A tryptophan in a loop of the target, a cyclic-phosphate processing Receiver domain-containing protein from the Parcubacteria group, is the most distinctive residue of the site. The binder is a nanobody, numbered sequentially along its chain, as is the target. All structures here are computed, and every rise, fall or lack of change in affinity is an estimate rather than a measurement.

Target sequence: MKIFLDDQAWGDVREARVPRGWRVAVNFAEFKALIEESYETGDKVEAISFDNDLGEGSGELIEGVEIMKWLSERYPEIFRPEVEITVHSENVEAKRNMLGKIKFWQERVDELIAAKDRPDPWNELKVK

Starting nanobody: QVQLQESGGGVVGPGGSLRLACAFSGRIYAGLILAWFRQTPGEERDFVAAIRLLSGLTSYGDFVEGRFTITRDNAKNTVNLQMNFLKPEDTADYYCAADTGGYPGDDYEYWGQGTQVTVSS

Predicted structure:
Amino acid sequence: MKIFLDDQAWGDVREARVPRGWRVAVNFAEFKALIEESYETGDKVEAISFDNDLGEGSGELIEGVEIMKWLSERYPEIFRPEVEITVHSENVEAKRNMLGKIKFWQERVDELIAAKDRPDPWNELKVK
Amino acid sequence: QVQLQESGGGVVGPGGSLRLACAFSGRIYAGLILAWFRQTPGEERDFVAAIRLLSGLTSYGDFVEGRFTITRDNAKNTVNLQMNFLKPEDTADYYCAADTGGYPGDDYEYWGQGTQVTVSS
Repeated sequence: MKIFLDDQAWGDVREARVPRGWRVAVNFAEFKALIEESYETGDKVEAISFDNDLGEGSGELIEGVEIMKWLSERYPEIFRPEVEITVHSENVEAKRNMLGKIKFWQERVDELIAAKDRPDPWNELKVK
Repeated sequence: QVQLQESGGGVVGPGGSLRLACAFSGRIYAGLILAWFRQTPGEERDFVAAIRLLSGLTSYGDFVEGRFTITRDNAKNTVNLQMNFLKPEDTADYYCAADTGGYPGDDYEYWGQGTQVTVSS
């Protein structure tokens, strides 16, 4: 599964910026649903590209960096080296901040996994 | 597997209105998009409208110009296309489609059989 988080990256074919074969999440609710589907079906996350500026069109007032933080806390294993995590935000400051957080979590991924409560098999879908 | 069934096509005079429905069933994927396309014989499919089931966000083809409205009814598992101010050039086969990926145009994974809309005097 390859995920593109962006509230503007869908609709008319002429405006497509999403690579072929990627899934689009326009807000946190859709992003969370895609992650949960990945774990439910075994379609492992291979790549995620983040935007930070999720506008009013998303229906939620949450920035991409907050979604990324939620991901690092709940599913830190996604920050393993085999997963490609990128940022396509046009906001230069937000992009720099997000890339710094990605690098920090990737360098500490084993520590983050060890610090996470280990779900037993029957509870692994009870993510808040 | 997503299953799609269109209804509501028919014949109407210029300036008239029609309401198309797309009943969907089967597995509901995260980020599922339902769309309407139209096609006349010998031409490529034209994008009409799309709606994201979870978020409710919509997108329209340029030629729609506010005349059509796509809505969802989660209780009935249907997506509807309200078409107003119909013109002879709106005559086409209208297809419901579903996709789980991001955007690339008419490359939708699941398609219905189509319903004919004819606008004639």

In the starting model, the target's Trp10 meets the binder's Arg52, Leu57, Ser59 and Tyr103. The site also takes in a strand (Arg23 to Ala25), a helix bearing Glu30 and Glu37, and loop arginines at 14 and 20. Each variant is built from and compared with the reference, the best design so far, which is initially the starting nanobody.

With threonine in place of Ala30, glycine in place of Ser59 and tyrosine in place of Asp107, predicted affinity decreases sharply. In the reference, Ala30 of CDR1 fits against the target's Ala33, Leu34 and Glu37, Ser59 touches Trp10, and Asp107 forms a salt bridge with Arg20. The swaps add bulk at the helix and remove a side chain and a charge, but the variant cannot be placed reliably, so the cause is unresolved.

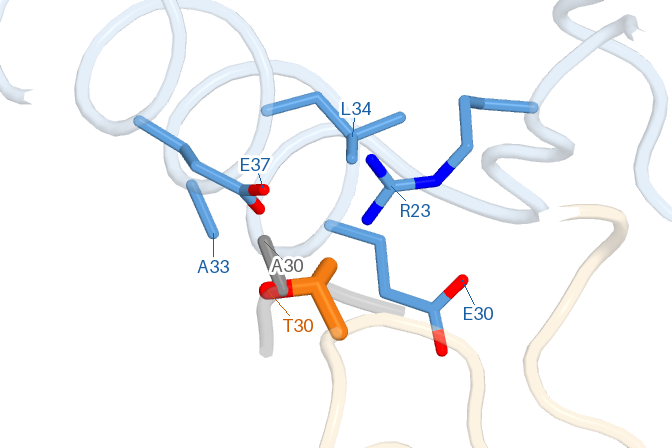
Threonine in place of Ala30 near the target's Ala33, Leu34 and Glu37, with the old side chain gray, the new one orange and target residues blue. The close-ups each come from a single predicted structure, whose polar contacts are dashed; a bond that most other predictions lack is treated as absent in the text.

Aspartate in place of Gly31, glycine in place of Ser59 and glutamine in place of Asp107 also rank far lower. No dependable binding mode emerges. Gly31 lies at the fringe of the target's Glu30, where an added acid could be repelled, and neutral glutamine cannot keep the salt bridge to Arg20.

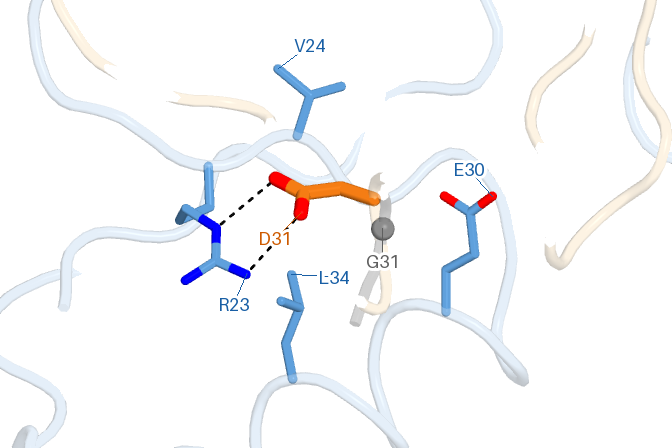
Aspartate in place of Gly31, with the target's Arg23, Val24, Glu30 and Leu34.

A variant with serine in place of Leu54, arginine in place of Tyr103 and valine in place of Asp107 shows a large decrease in predicted affinity. Leu54 of CDR2 rests against the target's Glu30, while Tyr103 of CDR3 lies along the loop from Trp10 to Ala16. These contacts and the Arg20 salt bridge are disturbed together, and the resulting model is too uncertain to single one out.

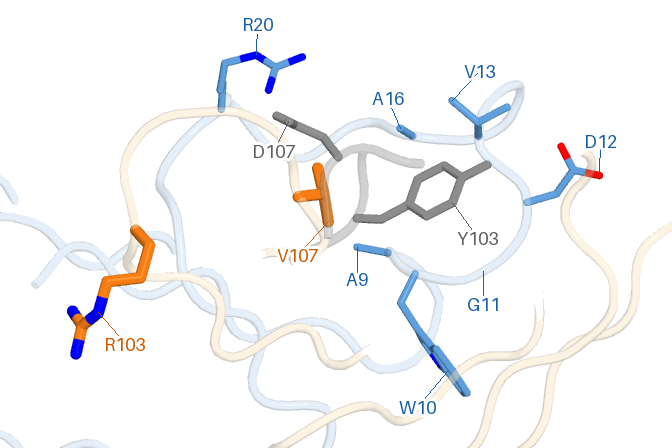
Arginine in place of Tyr103 and valine in place of Asp107, overlaid on the reference pose near the target's Trp10, Val13 and Arg20.

Serine in place of both Arg27 and Ala30 ranks lower and leaves the binder's position in doubt. Arg27 only grazes the target's Glu37 and Thr41, though its charge may complement the glutamate. A hydroxyl at binder position 30 may also suit the nonpolar Ala33 and Leu34 less well than a plain methyl.

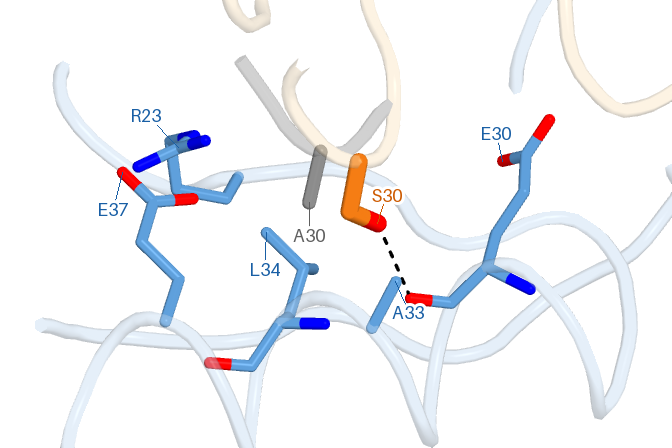
Serine in place of Ala30 beside the target's Ala33, Leu34 and Glu37.

Predicted affinity decreases with glutamate in place of Tyr29 and alanine in place of Gly101. Tyr29 makes only marginal contact with the target's Arg23 and Glu37, but the new glutamate puts a negative charge near Glu37, a plausible penalty. Ala101, like the glycine, merely brushes Trp22 and Val24. The binder's Pro104 gains contact with Gly11, evidently not enough to compensate.

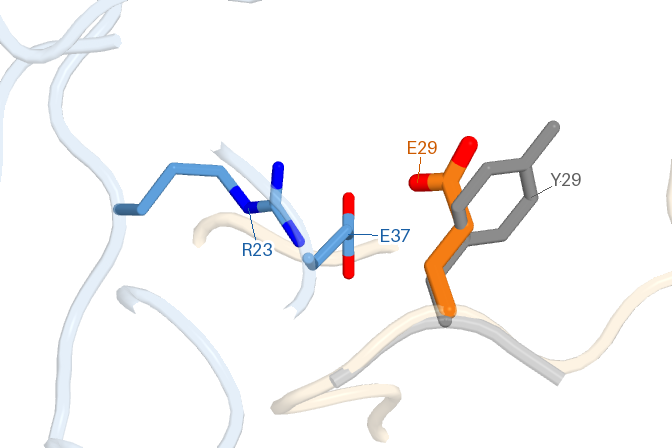
Glutamate in place of Tyr29, with the target's Arg23 and Glu37.

Phenylalanine in place of Ala50, isoleucine in place of Arg52 and histidine in place of Leu54 together rank much lower. Arg52 lies against the target's Trp10 and Val26, hydrogen-bonds to the Val24 backbone and pairs with Glu30. Isoleucine can supply neither polar interaction, and a ring at position 50 may crowd Trp10. Both explanations are tentative, as the variant has no well-defined pose.

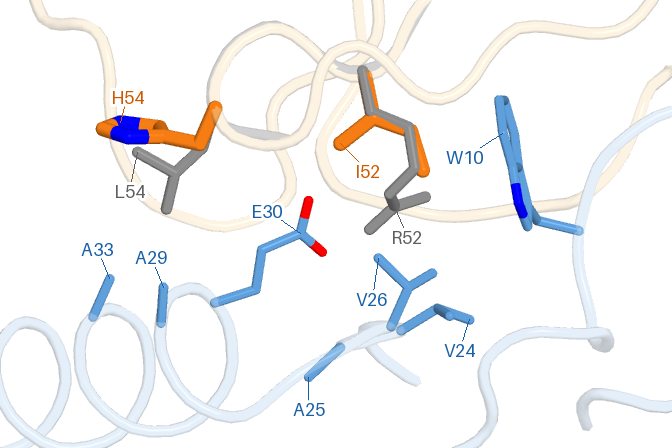
Isoleucine in place of Arg52 and histidine in place of Leu54, overlaid on the reference pose near the target's Trp10, Val26 and Glu30.

Combining threonine in place of Ser55, glutamate in place of Leu57 and arginine in place of Tyr103 produces a steep decrease in predicted affinity. Ser55 hydrogen-bonds to the target's Glu30, which threonine could also do. Leu57 covers Trp10 and Val26, a nonpolar surface likely to disfavor a carboxylate, and the Tyr103 ring is lost as well. The new contacts cannot be established.

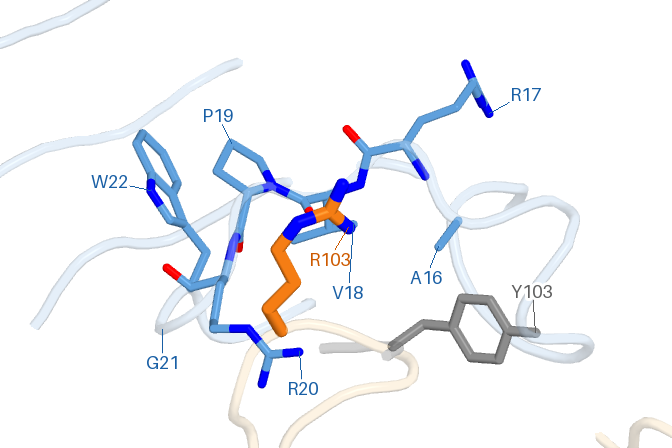
Arginine in place of Tyr103, overlaid on the reference pose beside the target's loop from Ala16 to Trp22.

Threonine in place of both Ser55 and Gly101 increases predicted affinity, and this variant becomes the reference. Thr55 keeps the hydrogen bond to the target's Glu30 and adds packing against it. Thr101 forms a backbone-to-backbone hydrogen bond with Val24, where glycine had scarcely any contact. The binder's Ile33 now reaches Trp10, and Tyr103 shifts to touch Ala9 and bond to the Ala16 backbone. Leu57 loses Val26 and Asp107 loses its salt bridge, so the closer fit to helix and strand appears to outweigh those losses.

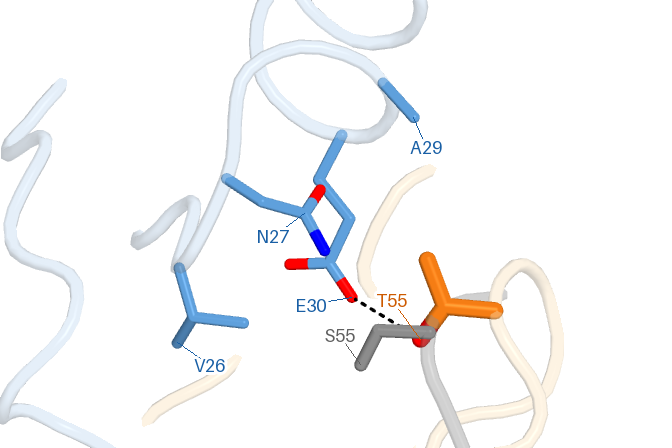
Threonine in place of Ser55, with the target's Val26, Asn27, Ala29 and Glu30.

Tryptophan in place of Ala50, isoleucine in place of Leu54 and glutamate in place of Thr100 rank far below this reference, with no trustworthy pose. Ala50 now touches the target's Trp10 and may leave little room for an indole. Isoleucine reshapes the contact with Glu30, while Thr100 bonds to Arg23 through its backbone, so the effect of its side chain is hard to infer.

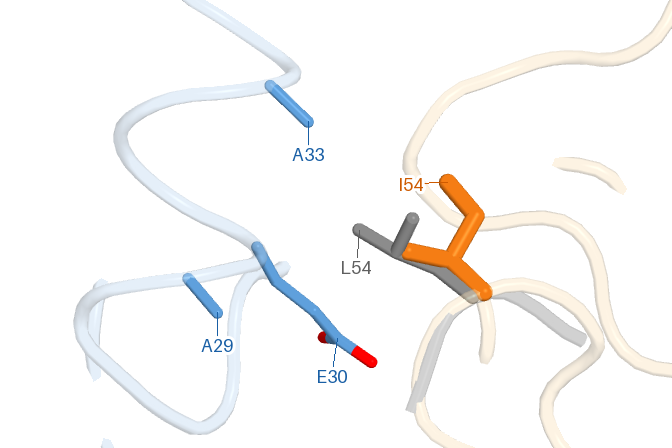
Isoleucine in place of Leu54, overlaid on the reference pose near the target's Ala29, Glu30 and Ala33.

Predicted affinity decreases greatly with phenylalanine in place of both Ala50 and Arg52. Rings might seem good partners for the target's Trp10, but these replace a small residue and a flexible one that already touch it, and the salt bridge to Glu30 becomes impossible. Crowding and lost charge are both plausible causes, although the model is too unsettled to show either.

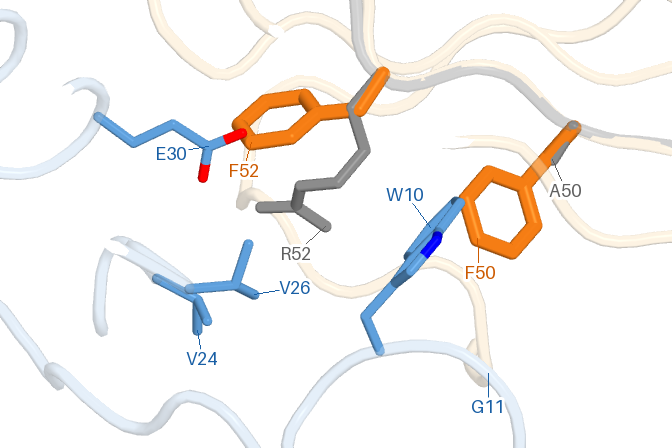
Phenylalanine in place of Arg52 and Ala50, overlaid on the reference pose near the target's Trp10, Val26 and Glu30.

The variant with proline in place of Ala30 and phenylalanine in place of both Arg52 and Tyr103 ranks far lower and is not reliably positioned. Proline lacks the amide hydrogen that Ala30 probably donates to the target's Glu37. Phe103 lacks the hydroxyl available for bonding to the Ala16 backbone, and position 52 again loses its charge.

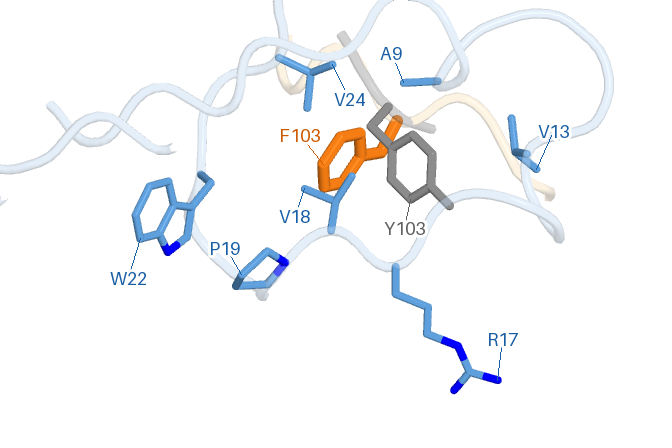
Phenylalanine in place of Tyr103, overlaid on the reference pose near the target's Ala9, Val18 and Val24.

A large decrease in predicted affinity follows alanine in place of Ile51, phenylalanine in place of Arg52 and valine in place of Leu57. Ile51 hardly contacts the target, and the shorter valine may cover Trp10 less well, but the pose is again indeterminate. Every variant lacking Arg52 fares badly, which suggests that its pairing with Glu30 matters, although it is never swapped alone.

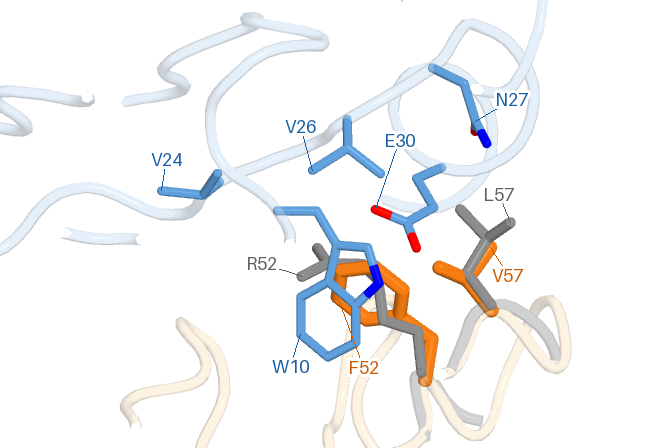
Phenylalanine in place of Arg52 and valine in place of Leu57, overlaid on the reference pose near the target's Trp10, Val26 and Glu30.

Serine in place of Gly31, arginine in place of Tyr103 and tyrosine in place of Asp106 rank higher, and all are carried forward. Ser31 turns a glancing contact with the target's Arg23 into a hydrogen bond. Tyr106 lies against Val13, whereas the aspartate only skirted Arg14. The binder's Ser59 bonds to the Gly11 backbone, and Asp107 regains its salt bridge with Arg20.

Arg103 keeps contact with Val18 but gives up the tyrosine's other contacts and sits near the like-charged Arg20, while the binder's Arg27 approaches Arg23. Arg103 may therefore be tolerated rather than helpful, though its presence here shows that it need not explain the earlier decreases.

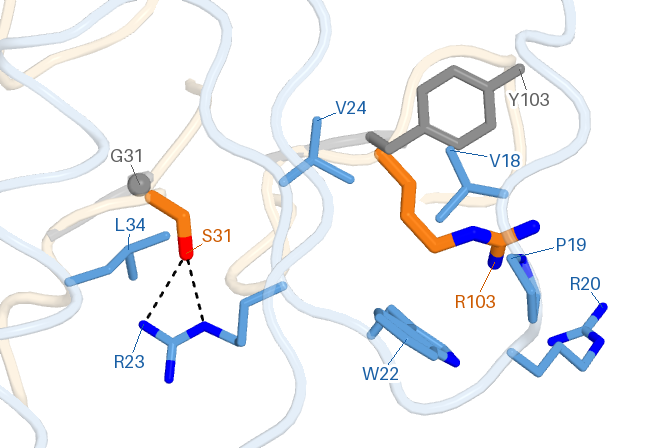
Arginine in place of Tyr103 and serine in place of Gly31, with the target's Val18, Arg20 and Arg23.

Predicted affinity is essentially unchanged by isoleucine in place of both Leu34 and Leu57 with leucine in place of Pro104, so the reference stays. Binder position 34 makes no lasting target contact with either side chain, and Ile57 touches Trp10 as leucine does. Leu104 gains contact with Trp10, but Ala50 loses it and Ser59 loses its bond to Gly11, changes that may cancel.

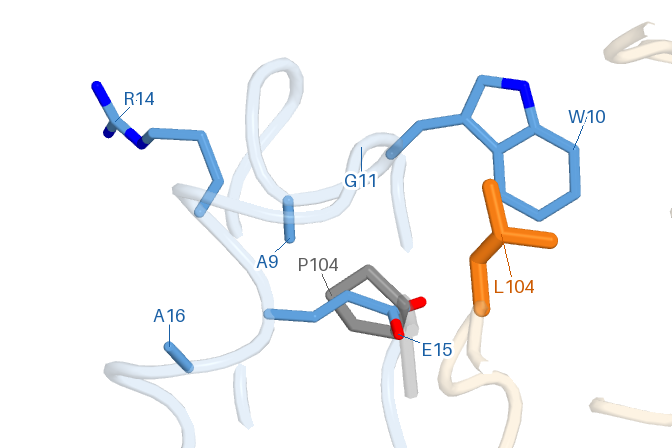
Leucine in place of Pro104, with the target's Ala9, Trp10 and Ala16.

With leucine in place of Ile51 and phenylalanine in place of Leu54, the design ranks much lower. Position 51 stays clear of the target, while Phe54 leaves Glu30 for the target's Ala29 and Ala33. The binder's Pro104 picks up Ala9, but the Ala50 contact with Trp10, the Ser59 bond to Gly11 and the Asp107 salt bridge all disappear. The larger ring may displace the binder, though a structural effect of Leu51 cannot be excluded.

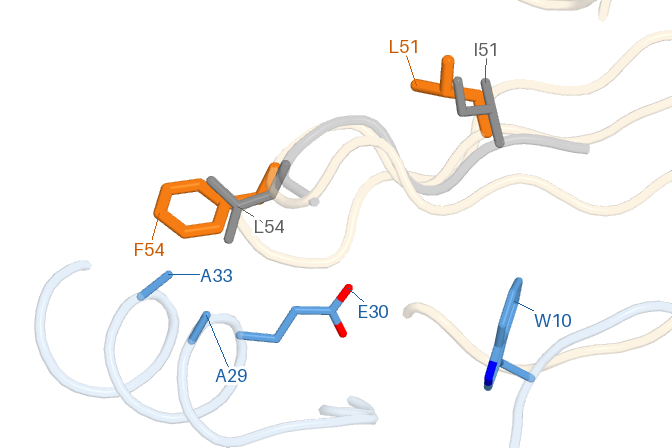
Phenylalanine in place of Leu54 and leucine in place of Ile51, with the target's Trp10, Ala29, Glu30 and Ala33.

Valine in place of Ile33, tryptophan in place of Leu53 and isoleucine in place of Leu57 increase predicted affinity, giving a new reference. The swapped residues' own contacts do not explain this: positions 33 and 57 still touch the target's Trp10, and position 53 still has no persistent partner. Elsewhere, framework Glu44 gains a salt bridge with Arg14, framework Phe47 meets Asp12, Thr101 settles against Arg23, and the like-charge approach of Arg27 to Arg23 disappears. Ala50 and Thr58 lose contact with Trp10. A small repositioning of the binder may account for the net gain.

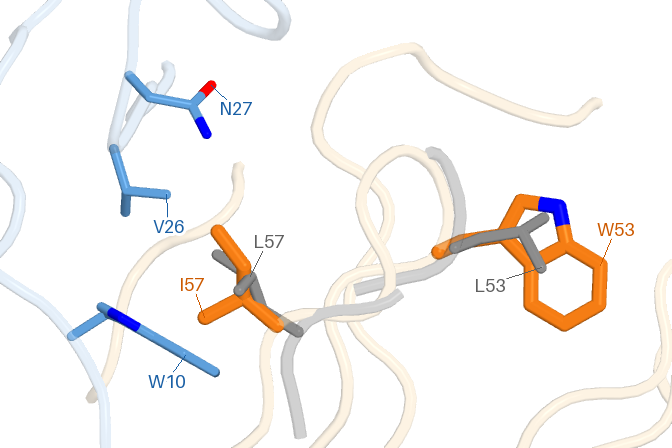
Isoleucine in place of Leu57 and tryptophan in place of Leu53, with the target's Trp10, Val26 and Asn27.

Aspartate in place of Arg27, glycine in place of Ser31 and valine in place of Thr101 decrease predicted affinity. Asp27 loses the arginine's faint contact with the target's Glu37 and Thr41, and Gly31 gives up the hydrogen bond to Arg23. Val101 still touches Arg23 but lacks the backbone bond to Val24; as valine and threonine are similar in shape, the hydroxyl may help position this loop. A new backbone bond from Ala30 to Arg23 does not make up the difference.

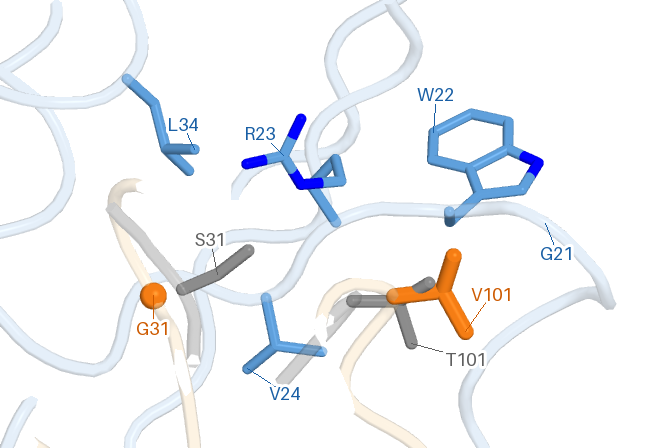
Valine in place of Thr101 and glycine in place of Ser31, with the target's Arg23 and Val24.

The best design overall is the reference carrying Ser31, Val33, Trp53, Thr55, Ile57, Thr101, Arg103 and Tyr106. It ranks far higher than the starting nanobody, and its interface is modelled with confidence.

Final nanobody: QVQLQESGGGVVGPGGSLRLACAFSGRIYASLVLAWFRQTPGEERDFVAAIRWLTGITSYGDFVEGRFTITRDNAKNTVNLQMNFLKPEDTADYYCAADTTGRPGYDYEYWGQGTQVTVSS

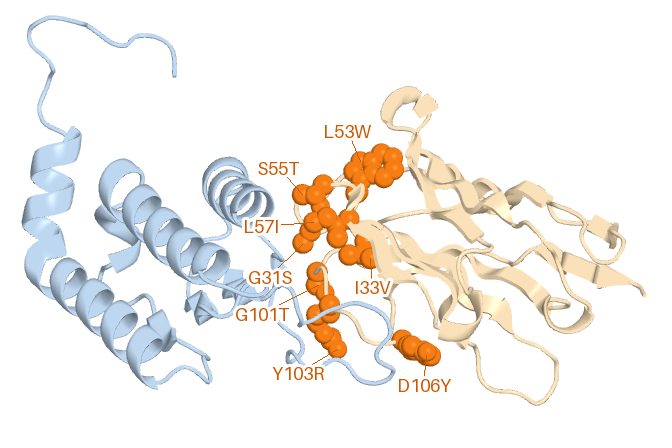
The whole final complex, with the target pale blue, the binder pale orange and side chains that differ from the start as orange spheres.

The predictions favor a binder that surrounds the target's Trp10 with modest side chains, here Val33, Ile57, Ser59 and Pro104. Arg52 bridges Trp10, the Val24 backbone and Glu30, supported at Glu30 by leucine at 54 and threonine at 55. Alanine at binder position 30 fits the helix, while small hydroxyl residues at 31, 100 and 101 engage Arg23 and Val24 through side chain and backbone. Tyrosine at 106 lies along Asp12 to Arg14, and acids at 44 and 107 pair with Arg14 and Arg20.

The predictions disfavor losing Arg52, placing rings at 50 or 54, replacing Ala30, and adding acids near the target's Glu30 or Glu37 or against Trp10. Because every variant combines swaps, these preferences are inferred from combinations and are not established for any single residue.